The target is a bacterial endonuclease.

Target sequence: MPFHVYILRSESTNRFYIGQTQDLEERLVYHNANYSKSLRNRGPWHLVYKQGYSTRVEAVRRERQIKSWKDRDMIERLVRASR

Starting antibody Fv, numbered sequentially along each chain: VH: EVQLVESGGGLVRPGRSLRLSCTVSGFTSRINNISWVRQAPGKGLEWISFIMYSRHKQTKEYAASVKGRFTISRDDSKNIAYLQMNSLKTEDTAVYYCTRESYLIRRGVVIIYMDVWGQGTTVTVSS VL: DIQMTQSPSSLSASVGDRVTITCRTSQDIYKSLAWYQQKPGKAPKLLIFDASRLQTGVPSRFSGSGSGTVFTLTISSLQPEDFAAYYCQQNFNPDRTFGQGTRLEIK

Predicted complex (target, then binder):
């Protein structure tokens, strides 16, 4: 399962960030060691959910699905259930 | 075991250039983060530059004191990081250390620290 | 950028003493703080990371505490090899700033 959808939670703002990647470890280090502009100054960012997929298409589709919820309670439920 | 060795230090006149090298051995991580930290005689530690290299992107950062004059780079095929120092000033006189920025991911939290240091190379900028 | 201020700037103490060094930050850095020891003519050595986690091989007399804007490094019973300079460092922002240092000297 080389592709992942992931959710980060900001400790400083308590907001969620949803993304997809082919290298989750690299992406987490990048976000926290040398922030992307969208995440800069809003860290620290904690990984709270991940799900693996066989293809990038599946990962992108899931990423878009989760983003379409625009509903914090649904995201929190997903994160809790994934434990 | 990761080891770092700096080289390229020396005596130079103000306005000239010098290139430092940091040779890395034993490094097996896909994520290779290298920083340069300097220490002027009798002074504290000053972080000056950082490079992260991943499969698709280099990300570089500089302290305000060197931005525009120094350039960090790396050649992963040779496991060498470089610090190109242009327009050198007497204030740049220091011991220059390269160091590995390491990380630990624990329960989704990324923790960053400098655990491996070279022994330093001395740069003296004097008339 | 994040300002890092250590206190005291220098300190004299005897073998066996308990020593506390404080690092204050200009903004909340959560637990993103490390402590380093440096002896004359040597490279720095990591002691503590994530505010309180002891690096492998570091004696247990060293401890760190704090979060947010105030952090401490404590040496519970000084040994002769502990007379050195000590630095805090934030790794919250990419610019990885260090404190100005604390010089610990034998009394």
């Amino acid at each position: 399962m080389p592709f992942h959808v992931y959710i980060l939670r900001s400790e400083s703002t308590n907001r969620f960030y949803i993304g997809q990647t082919q290298d989750l470890e690299e992406r987490l280090v990048y976000h926290n060691a040398n922030y992307s502009k969208s995440l800069r100054n809003r860290g620290p960012w904690h990984l709270v959910y991940k799900q693996g997929y066989s293809t990038r298409v599946e990962a992108v589709r899931r990423e878009r699905q989760i983003k379409s919820w625009k509903d914090r309670d649904m995201i929190e439920r997903l994160v809790r259930a994934s434990r | 075991e990761v080891q770092l060795v700096e080289s390229g230090g020396g005596l130079v006149r103000p306005g000239r250039s010098l290139r430092l090298s940091c040779t890395v051995s034993g490094f097996t991580s896909r994520i290779n983060n290298i920083s340069w930290v300097r220490q002027a005689p009798g002074k504290g530690l000053e972080w000056i530059s950082f490079i992260m290299y991943s499969r698709h992107k280099q990300t570089k950062e500089y302290a305000a004191s060197v931005k525009g004059r120094f350039t960090i780079s790396r050649d992963d095929s040779k496991n060498i990081a470089y610090l190109q120092m242009n327009s050198l000033k007497t204030e740049d006189t220091a011991v220059y250390y390269c160091t590995r920025e390491s990380y630990l991911i624990r329960r989704g939290v990324v923790i960053i620290y400098m655990d491996v240091w070279g022994q330093g190379t001395t740069v003296t900028v004097s008339s | 950028d994040i300002q890092m201020t250590q206190s005291p700037s220098s300190l004299s103490a005897s073998v066996g003493d308990r020593v506390t060094i404080t690092c204050r930050t200009s903004q909340d850095i959560y637990k993103s703080l490390a402590w380093y020891q440096q002896k004359p003519g040597k490279a720095p050595k990591l002691l503590i990371f994530d505010a309180s986690r002891l690096q492998t091989g570091v004696p247990s007399r060293f401890s760190g505490s704090g979060s947010g804007t105030v952090f401490t490094l404590t040496i519970s019973s000084l040994q002769p090899e502990d007379f050195a300079a000590y630095y805090c460092q934030q790794n919250f922002n990419p610019d990885r700033t260090f404190g100005q240092g604390t010089r610990l000297e034998i009394k």

All structures and outcomes here are computed predictions, not measurements.

## Variant 1: heavy 30, 54 and 103

This variant has aspartate in place of heavy Arg30, alanine in place of heavy Ser54 and arginine in place of heavy Tyr103. Set against the starting design, our first reference, its predicted binding is far inferior.

In the reference, Arg30 forms salt bridges with the target's Asp23 and Glu25, Ser54 hydrogen-bonds to target Glu26, and Tyr103 hydrogen-bonds to target Glu25 while resting on Val29. An aspartate would plausibly be repelled by this acidic patch, but the variant cannot be placed reliably, so its contacts are unknown.

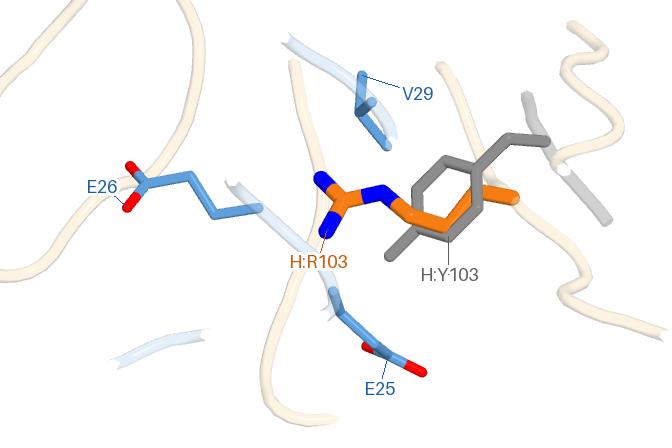
Arginine in place of heavy Tyr103 near target Glu25, Glu26 and Val29, with the old side chain gray, the new one orange and target residues blue. Only one of the repeated predictions is pictured each time, with dashes for its possible hydrogen bonds; the text counts only contacts that most of the models share.

## Variant 2: heavy 52, light 30 and 92

Phenylalanine in place of heavy Met52, phenylalanine in place of light Tyr30 and isoleucine in place of light Phe92 together probably improve binding.

In CDR-H2, Met52 lay against the target's Val29 and Tyr30; Phe52 meets Tyr30 and Tyr35, aromatic neighbours that may suit a ring. Light Phe30 keeps the old contacts with target Glu11, Ser12 and Pro44. Light Ile92 retains target Pro44 but loses Gly43 and a backbone hydrogen bond to Tyr35, which now bonds to heavy Asn33. The credit cannot be divided, and all three swaps enter the reference.

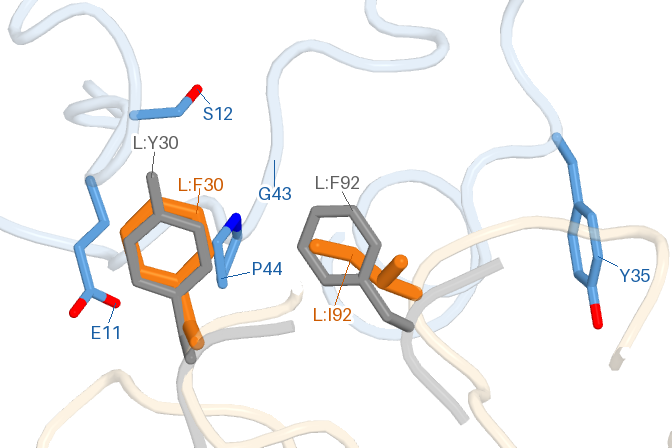
Phenylalanine in place of light Tyr30 and isoleucine in place of light Phe92, with target Glu11, Ser12, Tyr35, Gly43 and Pro44.

## Variant 3: heavy 57

With arginine in place of heavy Lys57, the binder is predicted to outperform the reference.

Both side chains lie against the target's Glu26 and Tyr30, close to the like-charged Arg27, but only arginine makes a salt bridge with Glu26. Its broad guanidinium group may reach the carboxylate more easily. Heavy His56 also gains a hydrogen bond to target Asp23, while heavy Asn33 and light Asn93 lose theirs to target Tyr35 and Asn34. Arg57 is carried forward.

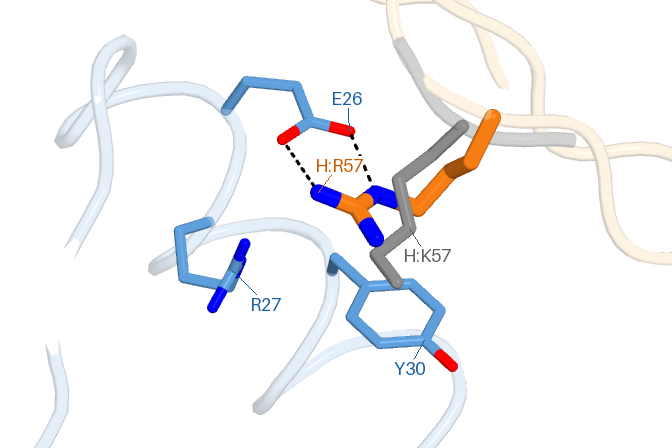
Arginine in place of heavy Lys57, with target Glu26, Arg27 and Tyr30.

## Variant 4: heavy 30 and 50

Versus the reference, the variant with glutamine in place of heavy Arg30 and histidine in place of heavy Phe50 is probably the weaker binder.

Neutral Gln30 gives up the salt bridges to the target's Asp23 and Glu25, and heavy Ile31 and Tyr103 also lose contacts with Glu25. His50 trades packing on target Asn34 for packing and a hydrogen bond with Tyr35. That gain apparently cannot offset the loosening around the acidic patch.

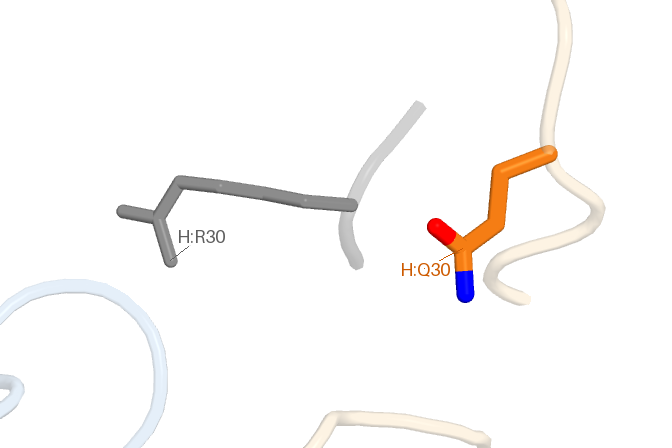
Glutamine in place of heavy Arg30, with the old binder overlaid on the new pose and no target residue near enough to draw.

## Variant 5: heavy 112 and light 32

Relative to the reference, phenylalanine in place of heavy Ile112 and arginine in place of light Ser32 are predicted to strengthen the association.

Ile112, in CDR-H3, touched Asn32 and Ala33 on the target's helix, and the larger ring reaches Val29 too. Light Ser32 only grazed target Pro44, whereas arginine lies against it and forms a salt bridge with Glu11. Heavy Asn33 also regains its bond to target Tyr35. Either swap could be responsible, and both join the reference.

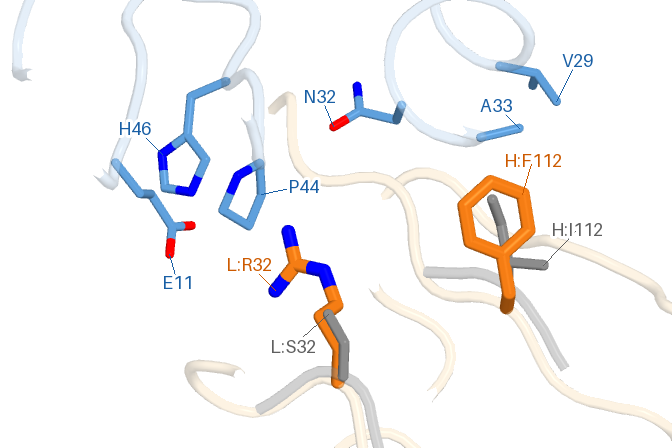
Phenylalanine in place of heavy Ile112 and arginine in place of light Ser32, with target Glu11, Val29, Asn32, Ala33, Pro44 and His46.

## Variant 6: heavy 112

The variant with glycine in place of heavy Phe112 is set against the reference, and its predicted binding is inferior.

Without a side chain, this position no longer covers the target's Val29, Asn32 and Ala33. Nearby, heavy Tyr103 lets go of target Glu25, and heavy Ile105 shifts from target Leu28 to Glu25. Because this swap comes alone, it suggests that bulk here matters, both for covering the helix and perhaps for steadying CDR-H3.

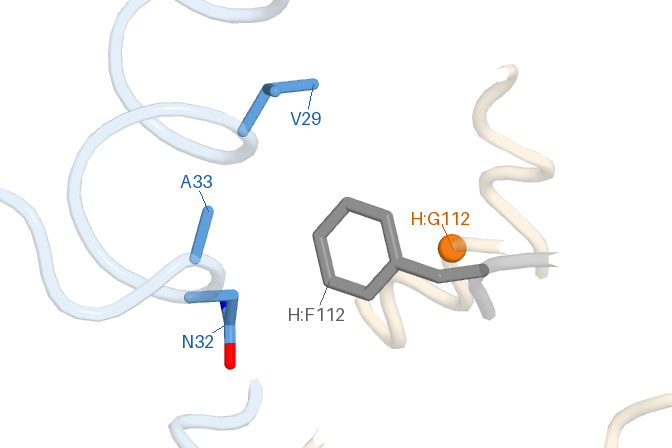
Glycine in place of heavy Phe112, with target Val29, Asn32 and Ala33.

## Variant 7: heavy 58 and 109

Glycine in place of heavy Gln58, together with threonine in place of heavy Val109, probably impairs binding.

Position 58 has no lasting contact either way. Val109 rests on His46 in a target strand, while the similarly shaped but more polar threonine only brushes His46 and Glu11. Lost nonpolar packing is one possible cause; extra flexibility in CDR-H2 from the glycine is another.

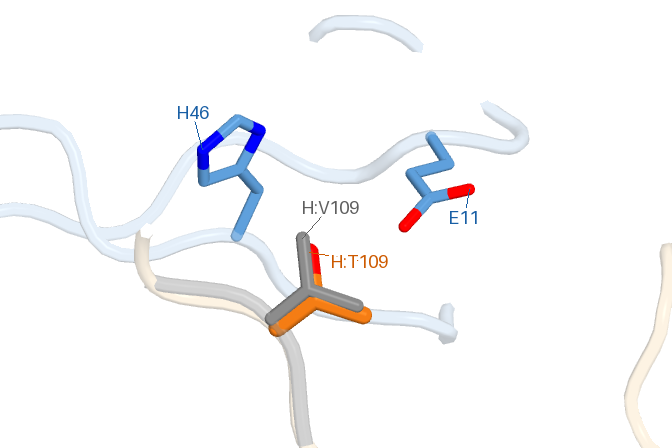
Threonine in place of heavy Val109, with target Glu11 and His46.

## Variant 8: light 94

With alanine in place of light Pro94, the binder is expected to roughly match the reference.

The proline, in CDR-L3, sits against the target's Asn34 and Tyr35; alanine just skims Ala33 and Asn34. This packing seems to contribute little, a reminder that a contact can exist without mattering much. The reference keeps Pro94.

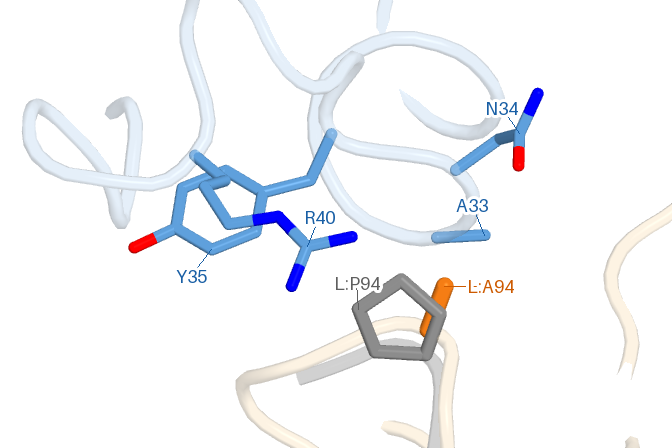
Alanine in place of light Pro94, with target Ala33, Asn34, Tyr35 and Arg40.

## Variant 9: heavy 59 and 103

Versus the reference, the variant with tyrosine in place of heavy Thr59 and lysine in place of heavy Tyr103 is probably a much weaker binder.

Tyr59 turns faint contact with the target's Tyr30 and Tyr35 into real packing. Lys103, however, keeps only target Val29 and, despite its charge, does not pair with Glu25. Heavy Arg30 also loses its salt bridges, and heavy Ile31 leaves target Glu25. The tyrosine at 103 may help hold these neighbours in position.

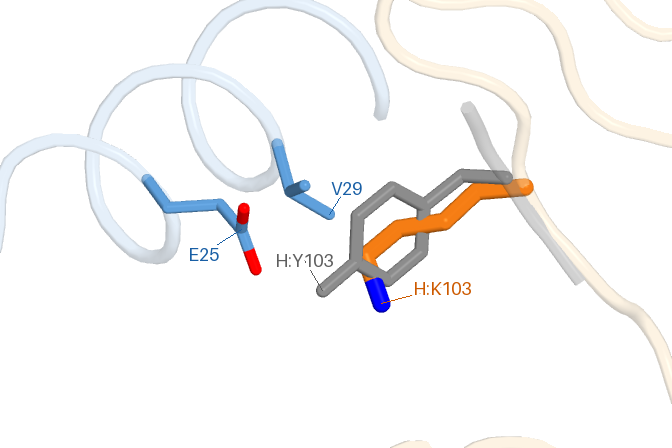
Lysine in place of heavy Tyr103, with target Glu25 and Val29.

## Variant 10: heavy 57 and 103

Relative to the reference, serine in place of heavy Arg57 and arginine in place of heavy Tyr103 are predicted to weaken the association greatly.

The short serine forfeits the salt bridge with the target's Glu26 and the packing on Tyr30. Arg103 behaves like the lysine: it touches target Val29, misses Glu25, and comes with the loss of heavy Arg30's salt bridges. Adding positive charge near an acidic patch does not guarantee an ion pair.

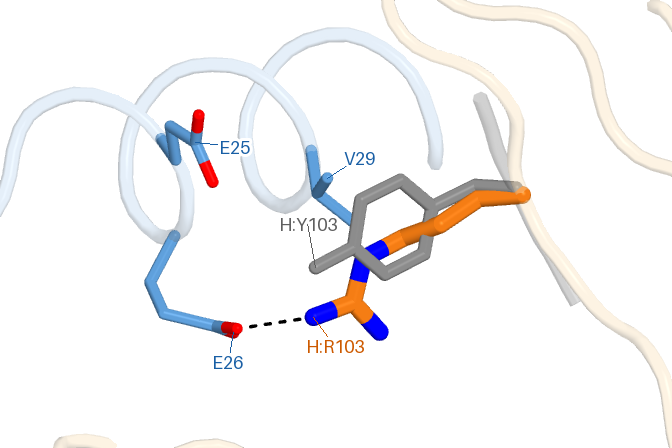
Arginine in place of heavy Tyr103, with target Glu25, Glu26 and Val29.

## Variant 11: heavy 103 and light 32

This variant has tryptophan in place of heavy Tyr103 and glycine in place of light Arg32. Set against the reference, its predicted binding is far inferior.

Tryptophan preserves the hydrogen bond to the target's Glu25 and the packing on Glu25 and Val29. Glycine abandons the salt bridge with target Glu11 and the contact with Pro44, and heavy Asn33, Phe50 and Phe52 all lose target Tyr35. Suspicion falls on removing Arg32, although the bulkier tryptophan could also shift the fit.

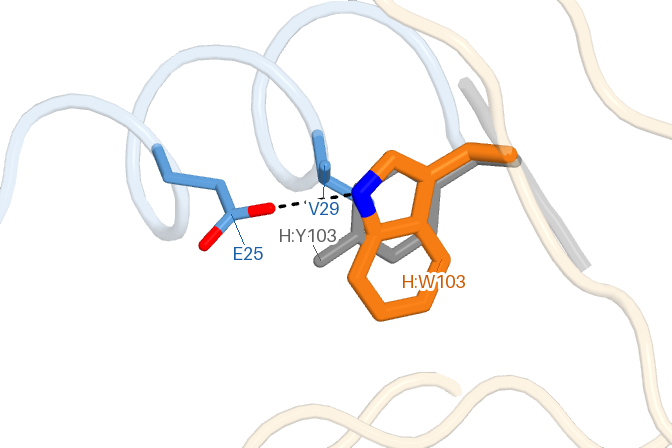
Tryptophan in place of heavy Tyr103, with target Glu25 and Val29.

## Variant 12: heavy 52 and light 32

Aspartate in place of heavy Phe52, with glycine in place of light Arg32, probably impairs binding severely.

No dependable pose emerges, so only the old contacts guide us. Phe52 lay against the target's Tyr30 and Tyr35, where burying a carboxylate would likely be costly, and glycine cannot replace Arg32's salt bridge with target Glu11.

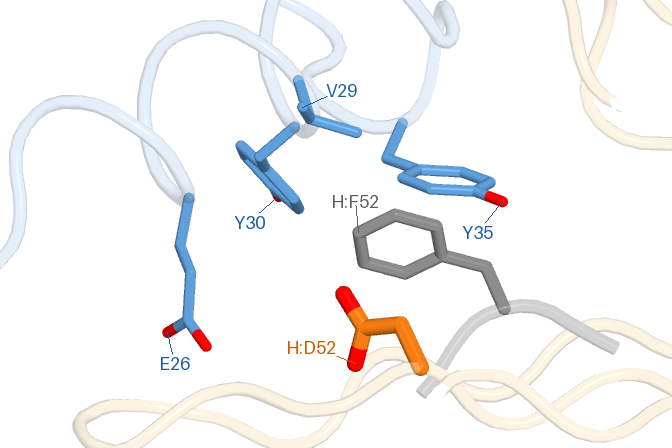
Aspartate in place of heavy Phe52, with target Glu26, Val29, Tyr30 and Tyr35.

## Variant 13: heavy 30 and 54

With asparagine in place of both heavy Arg30 and heavy Ser54, the binder is predicted to underperform the reference.

Asn54 keeps serine's hydrogen bond and packing with the target's Glu26. Asn30 loses hold of target Asp23 and Glu25, and heavy Ile31 slips off target Glu25 and Glu26. As with glutamine earlier, a neutral amide seems a poor substitute for the long, charged arginine.

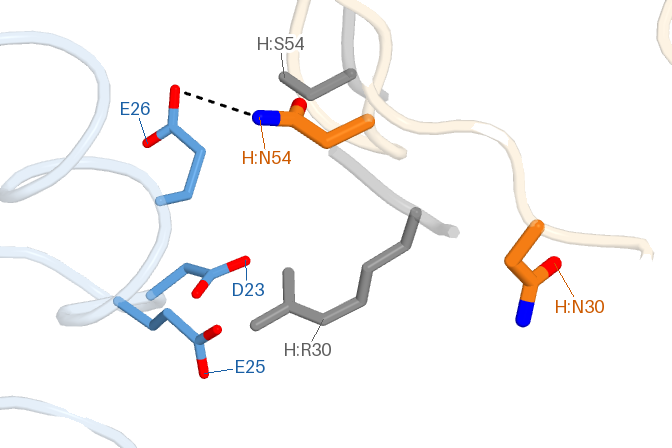
Asparagine in place of heavy Ser54 and heavy Arg30, with target Asp23, Glu25 and Glu26.

## Variant 14: heavy 56, light 93 and 94

Versus the reference, the variant with serine in place of heavy His56, serine in place of light Asn93 and alanine in place of light Pro94 is probably about as good a binder.

His56 hydrogen-bonds to the target's Asp23, and Ser56 bonds to Glu26 instead, which may compensate. Light 93 is marginal either way, and Ala94 again sheds proline's packing. Several heavy-chain contacts with target Tyr35 also disappear, apparently at little net cost. The reference is unchanged.

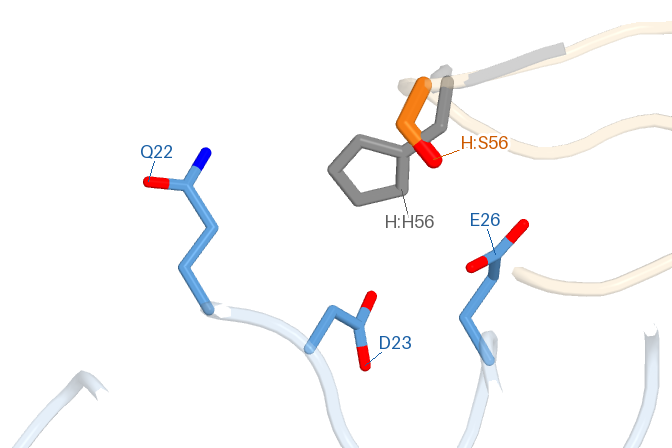
Serine in place of heavy His56, with target Gln22, Asp23 and Glu26.

## Variant 15: heavy 50 and 108, light 30

Relative to the reference, histidine in place of heavy Phe50, valine in place of heavy Gly108 and alanine in place of light Phe30 are predicted to weaken the association markedly.

His50 adds a hydrogen bond to the target's Tyr35. Val108 keeps the backbone hydrogen bond with target Leu47 and adds packing on His46 and Leu47. Light Ala30, though, loses target Glu11 and Ser12, and light Arg32's salt bridge with Glu11 breaks. The ring at light 30 may support that bridge, though neither heavy swap can be cleared.

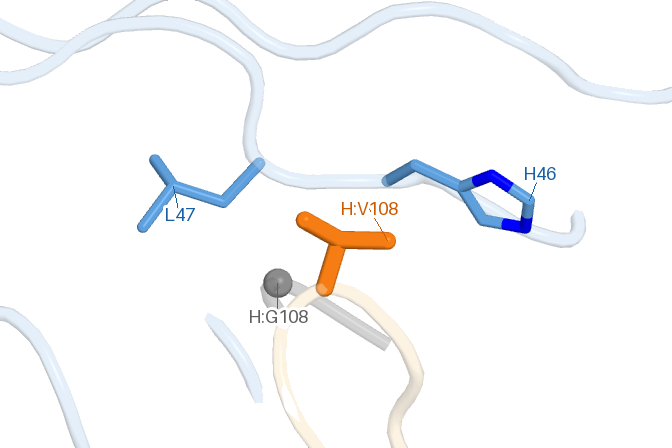
Valine in place of heavy Gly108, with target His46 and Leu47.

## Variant 16: light 93

The variant with tyrosine in place of light Asn93 is set against the reference, and its predicted binding is essentially indistinguishable.

Asparagine scarcely reaches the target's Asn34 and Asn41, while tyrosine settles against Tyr35. The contacts do not explain why this added packing brings no benefit. Asn93 stays.

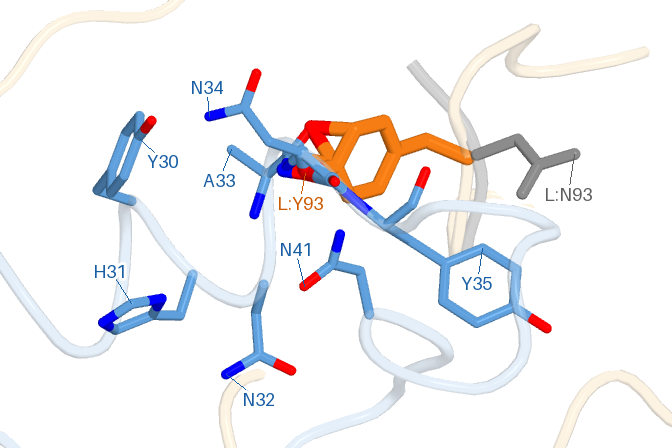
Tyrosine in place of light Asn93, with target residues including Asn34, Tyr35 and Asn41.

## Variant 17: heavy 57 and 110

Tryptophan in place of heavy Arg57, with isoleucine in place of heavy Val110, probably impairs binding.

Trp57 still lies against the target's Glu26 and Tyr30, but offers Glu26 a neutral hydrogen bond instead of a salt bridge. Ile110 keeps target Asn32 and exchanges Leu28 for Val29, while heavy Phe50 and Phe52 lose target Tyr35 and Tyr30, respectively. The missing ion pair and the rearranged packing may both contribute.

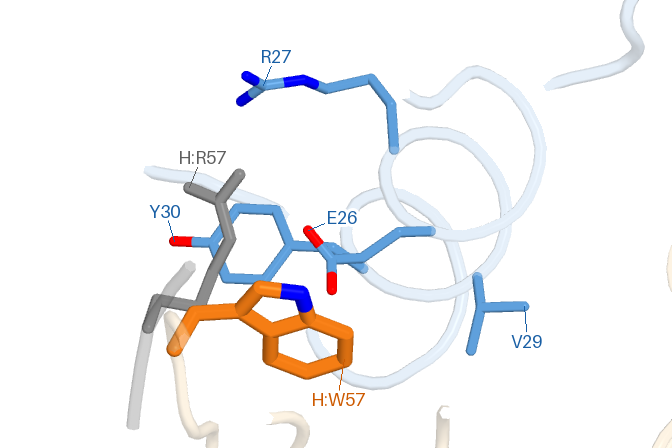
Tryptophan in place of heavy Arg57, with target Glu26, Arg27, Val29 and Tyr30.

## The resulting design

The best design overall is variant 5, carrying heavy Phe52, Arg57 and Phe112 with light Phe30, Arg32 and Ile92. It is predicted to bind far better than the starting design, and its interface is modelled with confidence.

Final sequence: VH: EVQLVESGGGLVRPGRSLRLSCTVSGFTSRINNISWVRQAPGKGLEWISFIFYSRHRQTKEYAASVKGRFTISRDDSKNIAYLQMNSLKTEDTAVYYCTRESYLIRRGVVIFYMDVWGQGTTVTVSS VL: DIQMTQSPSSLSASVGDRVTITCRTSQDIFKRLAWYQQKPGKAPKLLIFDASRLQTGVPSRFSGSGSGTVFTLTISSLQPEDFAAYYCQQNINPDRTFGQGTRLEIK

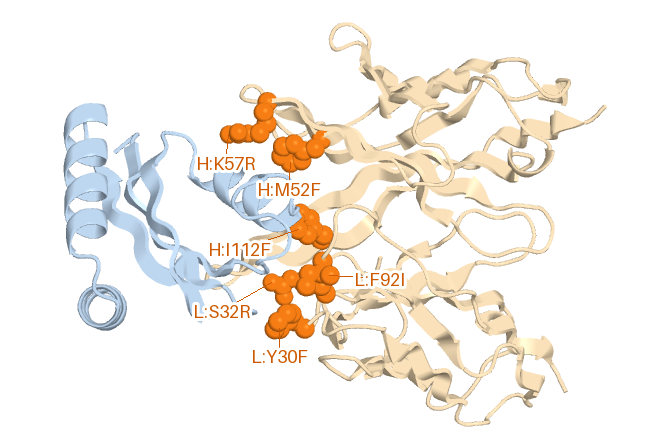
The whole final complex, with the target pale blue, the binder pale orange and side chains that differ from the start shown as orange spheres.

## What this target wants

The predictions favor arginines that reach the target's acidic residues: heavy 30 for Asp23 and Glu25, heavy 57 for Glu26, and light 32 for Glu11. Only at heavy 57 is the preference isolated, and there only over lysine.

They also favor aromatic rings: phenylalanine at heavy 112 over the target's Val29, Asn32 and Ala33, at heavy 52 against Tyr30 and Tyr35, and at light 30 beside Glu11, Ser12 and Pro44, with tyrosine at heavy 103 bonding to Glu25. Heavy Val109 appears suited to target His46, beside the backbone bond from heavy Gly108 to target Leu47. Light 93 and 94 look tolerant, as does heavy 56 with serine.

The models argue against glycine at heavy 112. With less certainty, because these swaps came in combination, they also argue against removing the arginines, putting aspartate at heavy 30 or 52, placing a basic side chain at heavy 103, or trimming light 30 to alanine.